# Reading the interface between a nanobody and an acyl carrier protein

The target is an acyl carrier protein from Stutzerimonas.

Target sequence: MDQAQIRHIALDALQHIAPEIDMETLRPDRLLRDEVDLDSMDWLRYIAALHQQLGVNIPEADYQLLTSIDAVVAYLHDRLQEQPRIGG

Starting nanobody, numbered sequentially along the chain: EVQLVESGGGLVQPGGSLRLSCAASGFTISDYSMSWVRQAPGKGLEWIGRIKRTGIIYYNPSLQSLVTISRDNSKNTLYLQMNSLRAEDTATYYCARLGEPPHIDDVYWGQGTTVTVSS

All structures and binding effects described here are computed, not measured.

## The binding loops around target D37 to W43

What happens if the binder takes S33H, K52N, T54H and G99N together? In CDR1, S33 hydrogen-bonds to target D39. In CDR2, K52 forms salt bridges with target E20 and D42, and T54 hydrogen-bonds to target D37. In CDR3, the G99 backbone hydrogen-bonds to target S40.

Prediction: Modelled affinity falls sharply, and no reliable bound arrangement emerges. Lost charge at 52 or crowding at the small residues could be responsible, but these effects cannot be separated. The starting design remains the parent, the one on which changes are made.

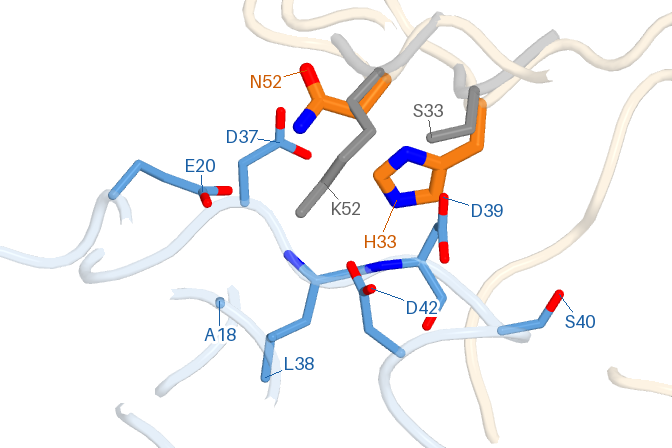
K52N and S33H, laid onto the parent's pose near target E20, D37, D39 and D42, with old side chains gray, new ones orange and target residues blue. Throughout, dashed lines are the polar contacts of just the one model drawn; the text counts only contacts that most of the models share.

How does the binder respond to R50S with P102L? Its R50 forms salt bridges with target D39 and D42 and lies against M41, while its P102 rests on target Y63 and Q64.

Prediction: The pair is expected to impair binding severely, so the parent stays. The design cannot be placed on the target with confidence. Removing a positive charge from between acidic side chains is a plausible cause, though losing the proline may also loosen CDR3.

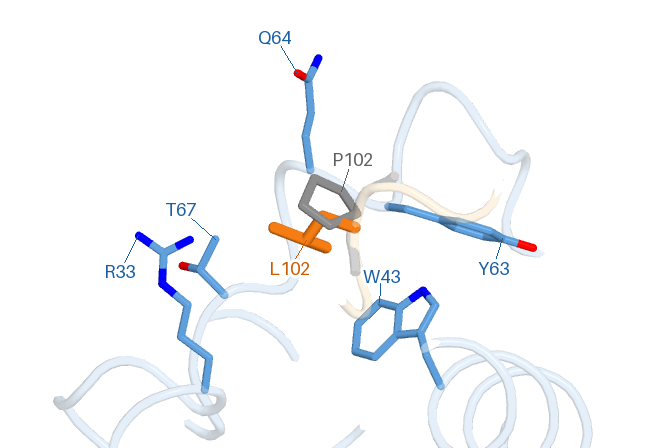
P102L beside target W43, Y63 and Q64.

What about R53P with I104A? Binder R53 makes a salt bridge with target D37 and hydrogen-bonds to the backbone of target R33. Binder I104 sits among target S40, W43, L44, E60 and Y63.

Prediction: Computed affinity drops steeply, leaving no trustworthy complex, and neither change is kept. Proline has neither arginine's charge nor a backbone NH, and alanine fills much less space than isoleucine, so either change might do the damage.

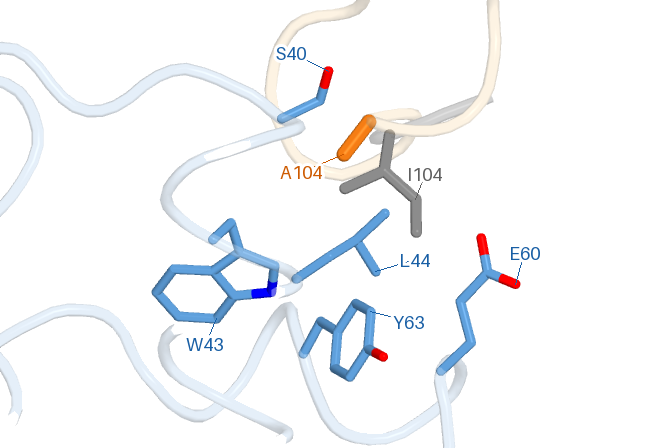
I104A, overlaid on the parent's pose, among target W43, L44 and Y63.

## CDR2 and the target's acidic side chains

Binder Y58 hydrogen-bonds to target E20. What does Y58R do there?

Prediction: Modelled affinity rises, and this design becomes the parent. R58 forms a salt bridge with target E20, suggesting that the carboxylate prefers a charged partner to a neutral hydroxyl. Elsewhere, binder K52 gains contact with target D39 and binder P101 with target S40, while the backbone-to-backbone bond between binder G99 and that serine is lost.

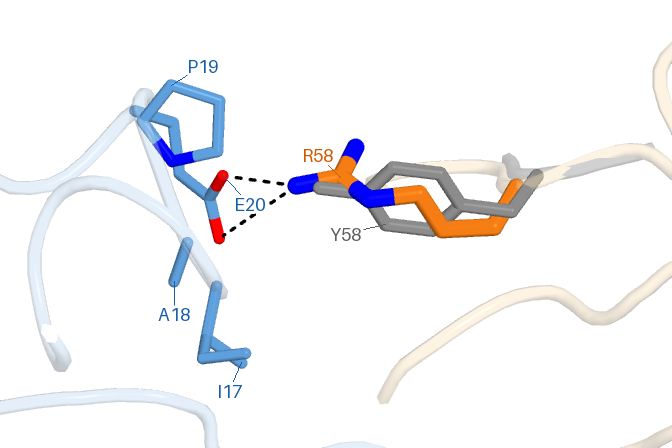
Y58R next to target P19 and E20.

Binder R50 both pairs with target D39 and D42 and leans on target M41. What follows from R50M, which offers a long but neutral side chain?

Prediction: The change is computed to impair binding greatly and is dropped. No dependable complex is found. Because this change stands alone, it shows that R50 matters to the prediction, probably because length cannot replace its charge and hydrogen bonding.

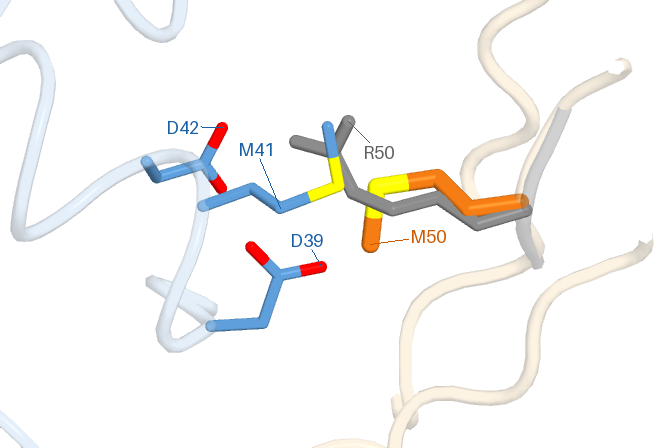
R50M, superimposed on the parent's pose, with target D39, M41 and D42.

What if T54R and E100D arrive together? Binder T54 hydrogen-bonds to target D37, and E100, in the binder's CDR3, only grazes target R33.

Prediction: Together they are expected to improve binding, and both pass into the parent. R54 keeps a backbone bond to target D37, lies along V36 and reaches the backbone of D34 and E35. Binder D100 forms a salt bridge with target R33, perhaps because the shorter acid positions its charge better. Either change could supply the gain.

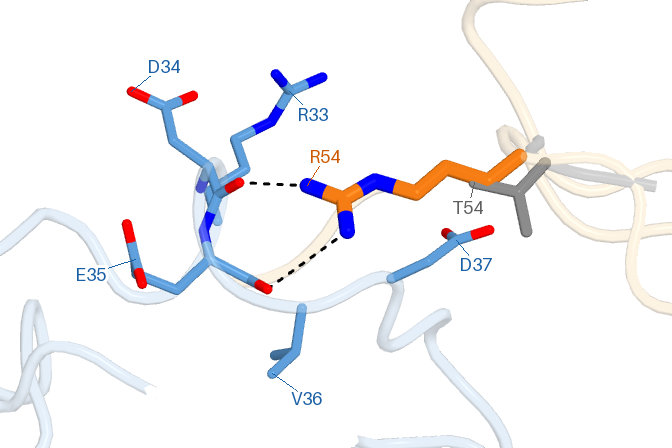
T54R along target D34, E35, V36 and D37.

## Contacts with target M41, E20 and R33

Binder L98 rests against target M41. How does the larger, aromatic side chain of L98Y fare?

Prediction: Computed affinity falls, so leucine stays. The tyrosine touches both D39 and M41 on the target, but binder R50 loses its close packing against those same residues. The ring may be taking space that the arginine uses better.

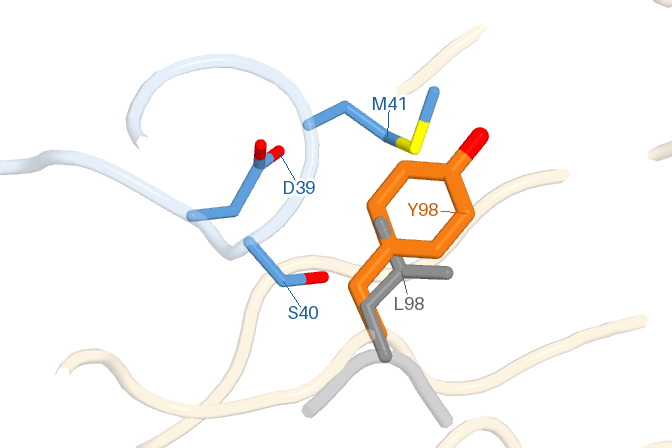
L98Y facing target D39, S40 and M41.

What comes of R58Y and D100E, which restore the starting residues at those positions? In the parent, R58 pairs with target E20 and binder D100 with target R33.

Prediction: The reversal is modelled to impair binding and is set aside. Y58 offers target E20 only a hydrogen bond, and binder E100 scarcely reaches target R33. The lost salt bridges likely explain the decline, even though binder G99 regains hydrogen bonding to target S40.

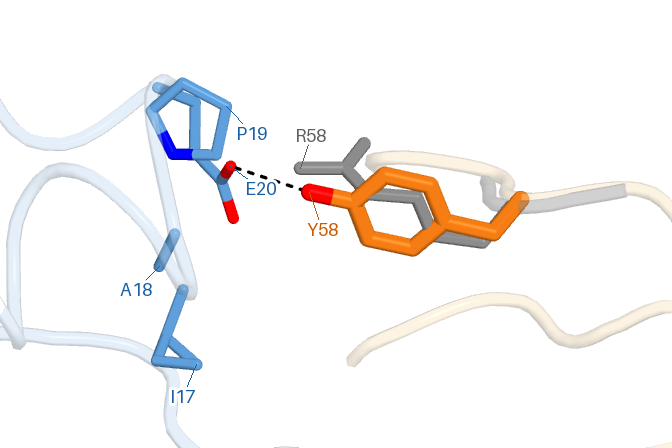
R58Y near target A18, P19 and E20.

And if R58Y is paired with R54S? Binder R58 pairs with target E20, while binder R54 runs along the target from D34 to D37.

Prediction: Expected affinity falls a long way, and the parent is retained. S54 hydrogen-bonds to target D37 but gives up D34, E35 and V36, and binder Y58 again makes only a hydrogen bond to target E20. The drop exceeds that of the previous design, which suggests that reach at 54 matters, although the designs also differ at 100.

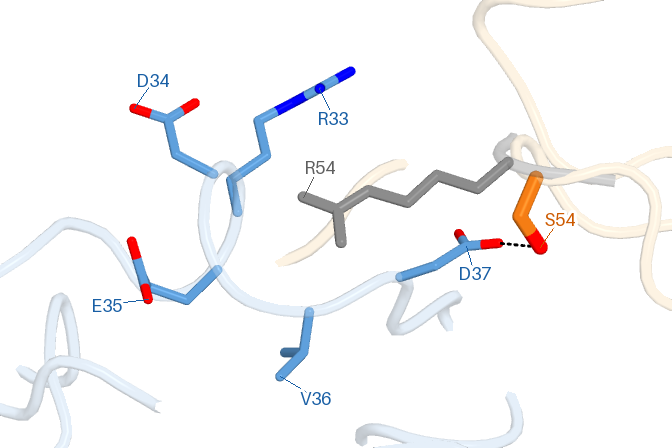
R54S beside target residues D34 through D37.

What is the effect of K52H with D100E? Binder K52 bridges target E20 and D42 and bonds to the backbone of D37; binder D100 pairs with target R33.

Prediction: A large fall in computed affinity rules this design out, and its placement is uncertain. Histidine is shorter than lysine and mostly neutral, so it probably cannot link those acids. D100E may add to the loss.

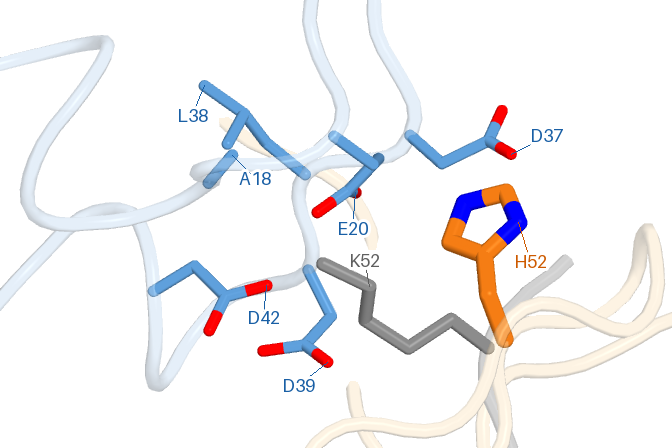
K52H amid target E20, D37, D39 and D42.

## The target's stretch from R33 to D42

Binder R53 forms a salt bridge with target D37 and bonds to the backbone of target R33 and V36, yet it also sits near the positive charge of R33. Which way does the neutral R53N tip that balance?

Prediction: It is expected to impair binding heavily, and arginine stays. No convincing bound structure results. Any relief from repulsion seems small beside the interactions that arginine supplies.

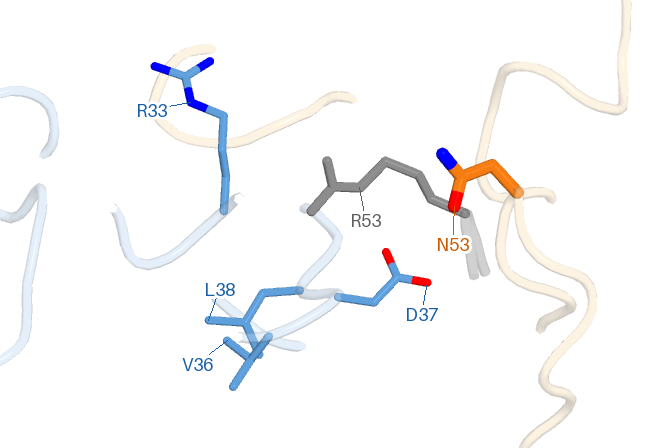
R53N with target R33, V36 and D37.

Does the answer differ when L98H accompanies R53N? Here the binder's L98, which touches target M41, changes along with the arginine that pairs with target D37.

Prediction: Modelled affinity again falls far below the parent's, with no reliable placement, and the pair is discarded. Since R53N alone produces such a loss, we learn only that histidine at 98 does not compensate.

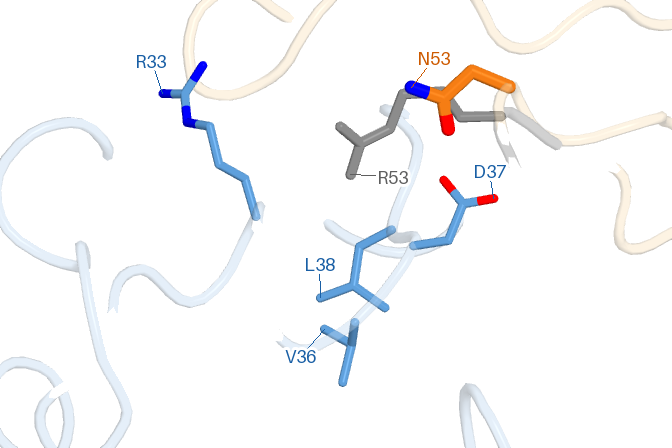
R53N, from the design also carrying L98H, near target R33, D37 and L38.

How do L98I and P102D play out in CDR3? Binder L98 contacts target M41, and binder P102 lies against target Y63 and Q64.

Prediction: These changes are computed to impair binding, and the parent stands. I98 touches target D39 in place of M41, while binder D102 leaves target Y63 and Q64 for a salt bridge with R33. Binder R53 and R54 also lose bonds to the target backbone at V36 and E35, respectively. The added charge pair apparently does not repay what is surrendered.

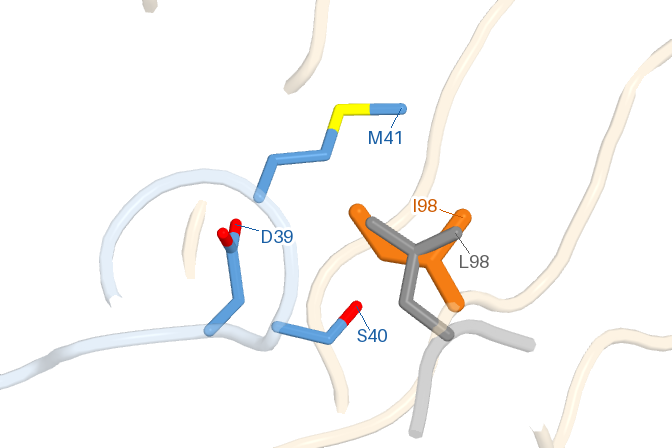
L98I alongside target D39, S40 and M41.

What does R53S do, putting a small hydroxyl group where the binder's arginine engages target R33, V36 and D37?

Prediction: Expected affinity falls steeply, no credible complex appears, and the change is rejected. Serine and asparagine can both hydrogen-bond, so polarity alone seems insufficient here. The position probably needs arginine's length, its charge or both.

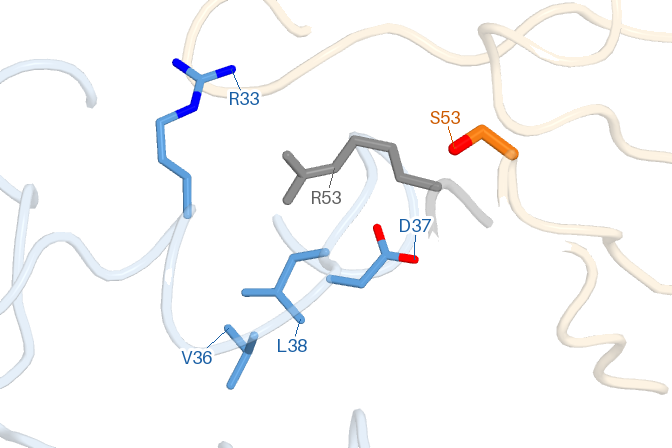
R53S opposite target R33, V36 and D37.

How does R50H fare at the position where the binder pairs with target D39 and D42 and touches M41?

Prediction: Histidine is modelled to impair binding severely, so R50 remains. H50 hydrogen-bonds to target D39, but the salt bridges and the M41 contact disappear. Binder S33 also loses its bond to target D39, and binder L98 parts from target M41. As with serine and methionine, the missing long, positive side chain is the likely cause.

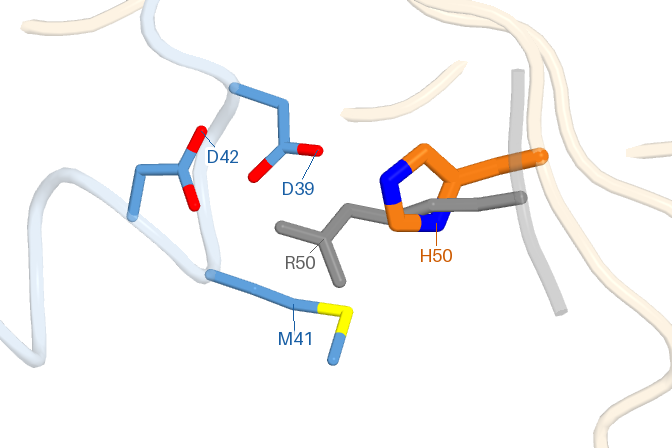
R50H close to target D39, M41 and D42.

## The CDR2 tip and CDR3

What happens with R54W, I56V, P102Y and D105S combined? Binder R54 bonds to the backbone of target D34 and E35, and binder I56 touches target E20. In CDR3, P102 rests on target Y63 and Q64, and D105 lies near the like-charged target E60.

Prediction: Computed affinity rises, and the parent takes on all four changes. W54 spreads over target D34 through D37, keeping the backbone bond to D37, and binder V56 still touches target E20. Binder Y102 keeps the proline's partners and adds a hydrogen bond to the backbone of target L66, while binder S105 hardly meets target E60. Broader packing, the added bond and reduced repulsion may each help, but none is tested alone.

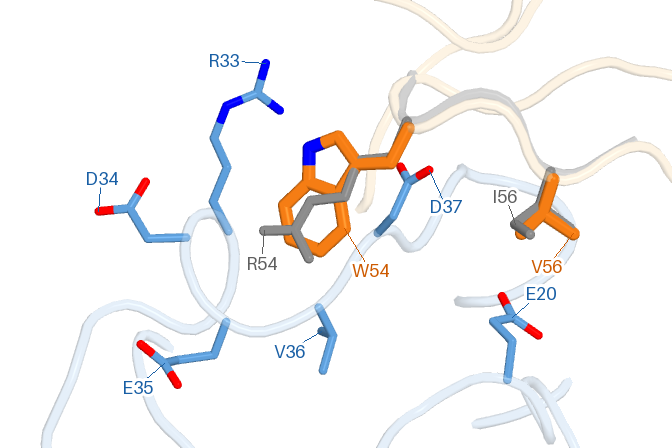
R54W and I56V with target E20 and residues R33 through D37.

Where do W54R, D100L, Y102G and I104P lead? Binder W54 covers target D34 through D37, and binder D100 pairs with target R33. Binder Y102 engages target Y63, Q64 and L66, and binder I104 nestles among target S40, W43, L44 and Y63.

Prediction: The set is expected to impair binding greatly and is not carried forward. L100 and G102 make only glancing contact, and P104 retains just target L44 and Y63. Binder R54 still engages target D34, V36 and D37. Because arginine served there in an earlier parent, the CDR3 changes are the likelier cause.

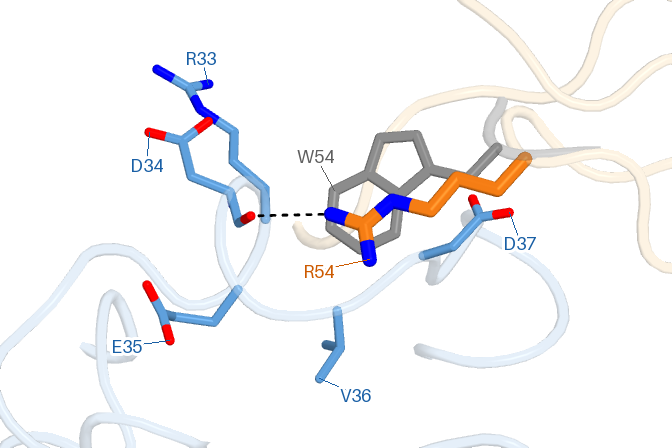
W54R against target D34, E35, V36 and D37.

What about L98Q with D100L? In the parent, L98 touches target M41, and binder D100 makes its salt bridge with target R33.

Prediction: Modelled affinity falls, leaving the parent in place. Q98 merely brushes target S40 and M41, binder L100 cannot form the salt bridge, and binder R50 loses packing against target D39 and M41. Each change plausibly mismatches its partner, one by removing a nonpolar contact and the other a charge, but their shares are unknown.

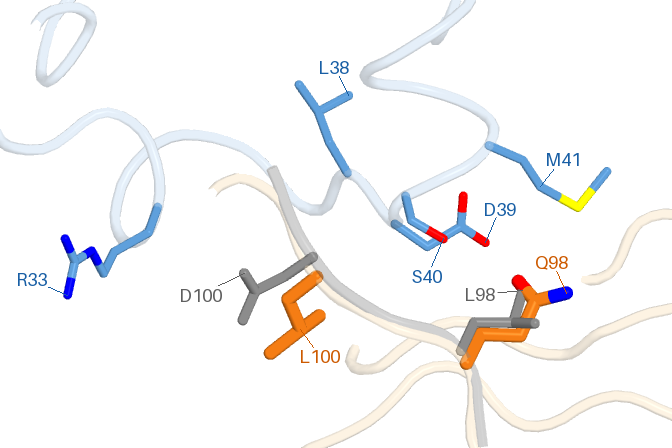
L98Q and D100L near target R33, S40 and M41.

## The whole interface

The best design overall carries T54W, I56V, Y58R, E100D, P102Y and D105S, and its predicted binding is far better than that of the starting nanobody.

Final sequence: EVQLVESGGGLVQPGGSLRLSCAASGFTISDYSMSWVRQAPGKGLEWIGRIKRWGVIRYNPSLQSLVTISRDNSKNTLYLQMNSLRAEDTATYYCARLGDPYHISDVYWGQGTTVTVSS

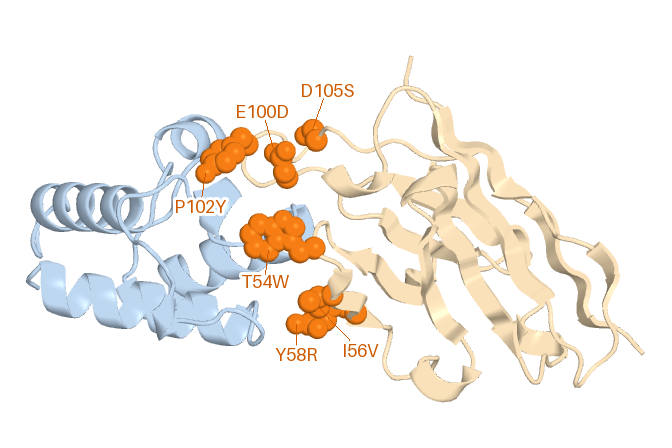
The whole final complex, with the target pale blue, the binder pale orange and side chains that differ from the start shown as orange spheres.

The predictions favor long, positive side chains in CDR2 facing the target's acids: binder R50 for target D39 and D42, K52 for target E20 and D42, R53 for target D37, and R58 for target E20. Single changes support this at 50, 53 and 58, whereas K52 is tested only in combinations. At binder position 54, combined changes point to a large residue that covers target D34 through D37, and it need not be charged.

In CDR3, the predictions favor leucine at 98 against target M41, aspartate at 100 opposite target R33, tyrosine at 102 on target Y63 and Q64, isoleucine at 104 against target W43 and L44, and a neutral residue at 105 near target E60. Most of that evidence also comes from combinations, as does the case for keeping binder S33 and G99 small. The predictions disfavor shortening or neutralizing binder R50, K52 and R53, placing a bulky ring at 98, and trading away CDR3's packing, even for a new salt bridge.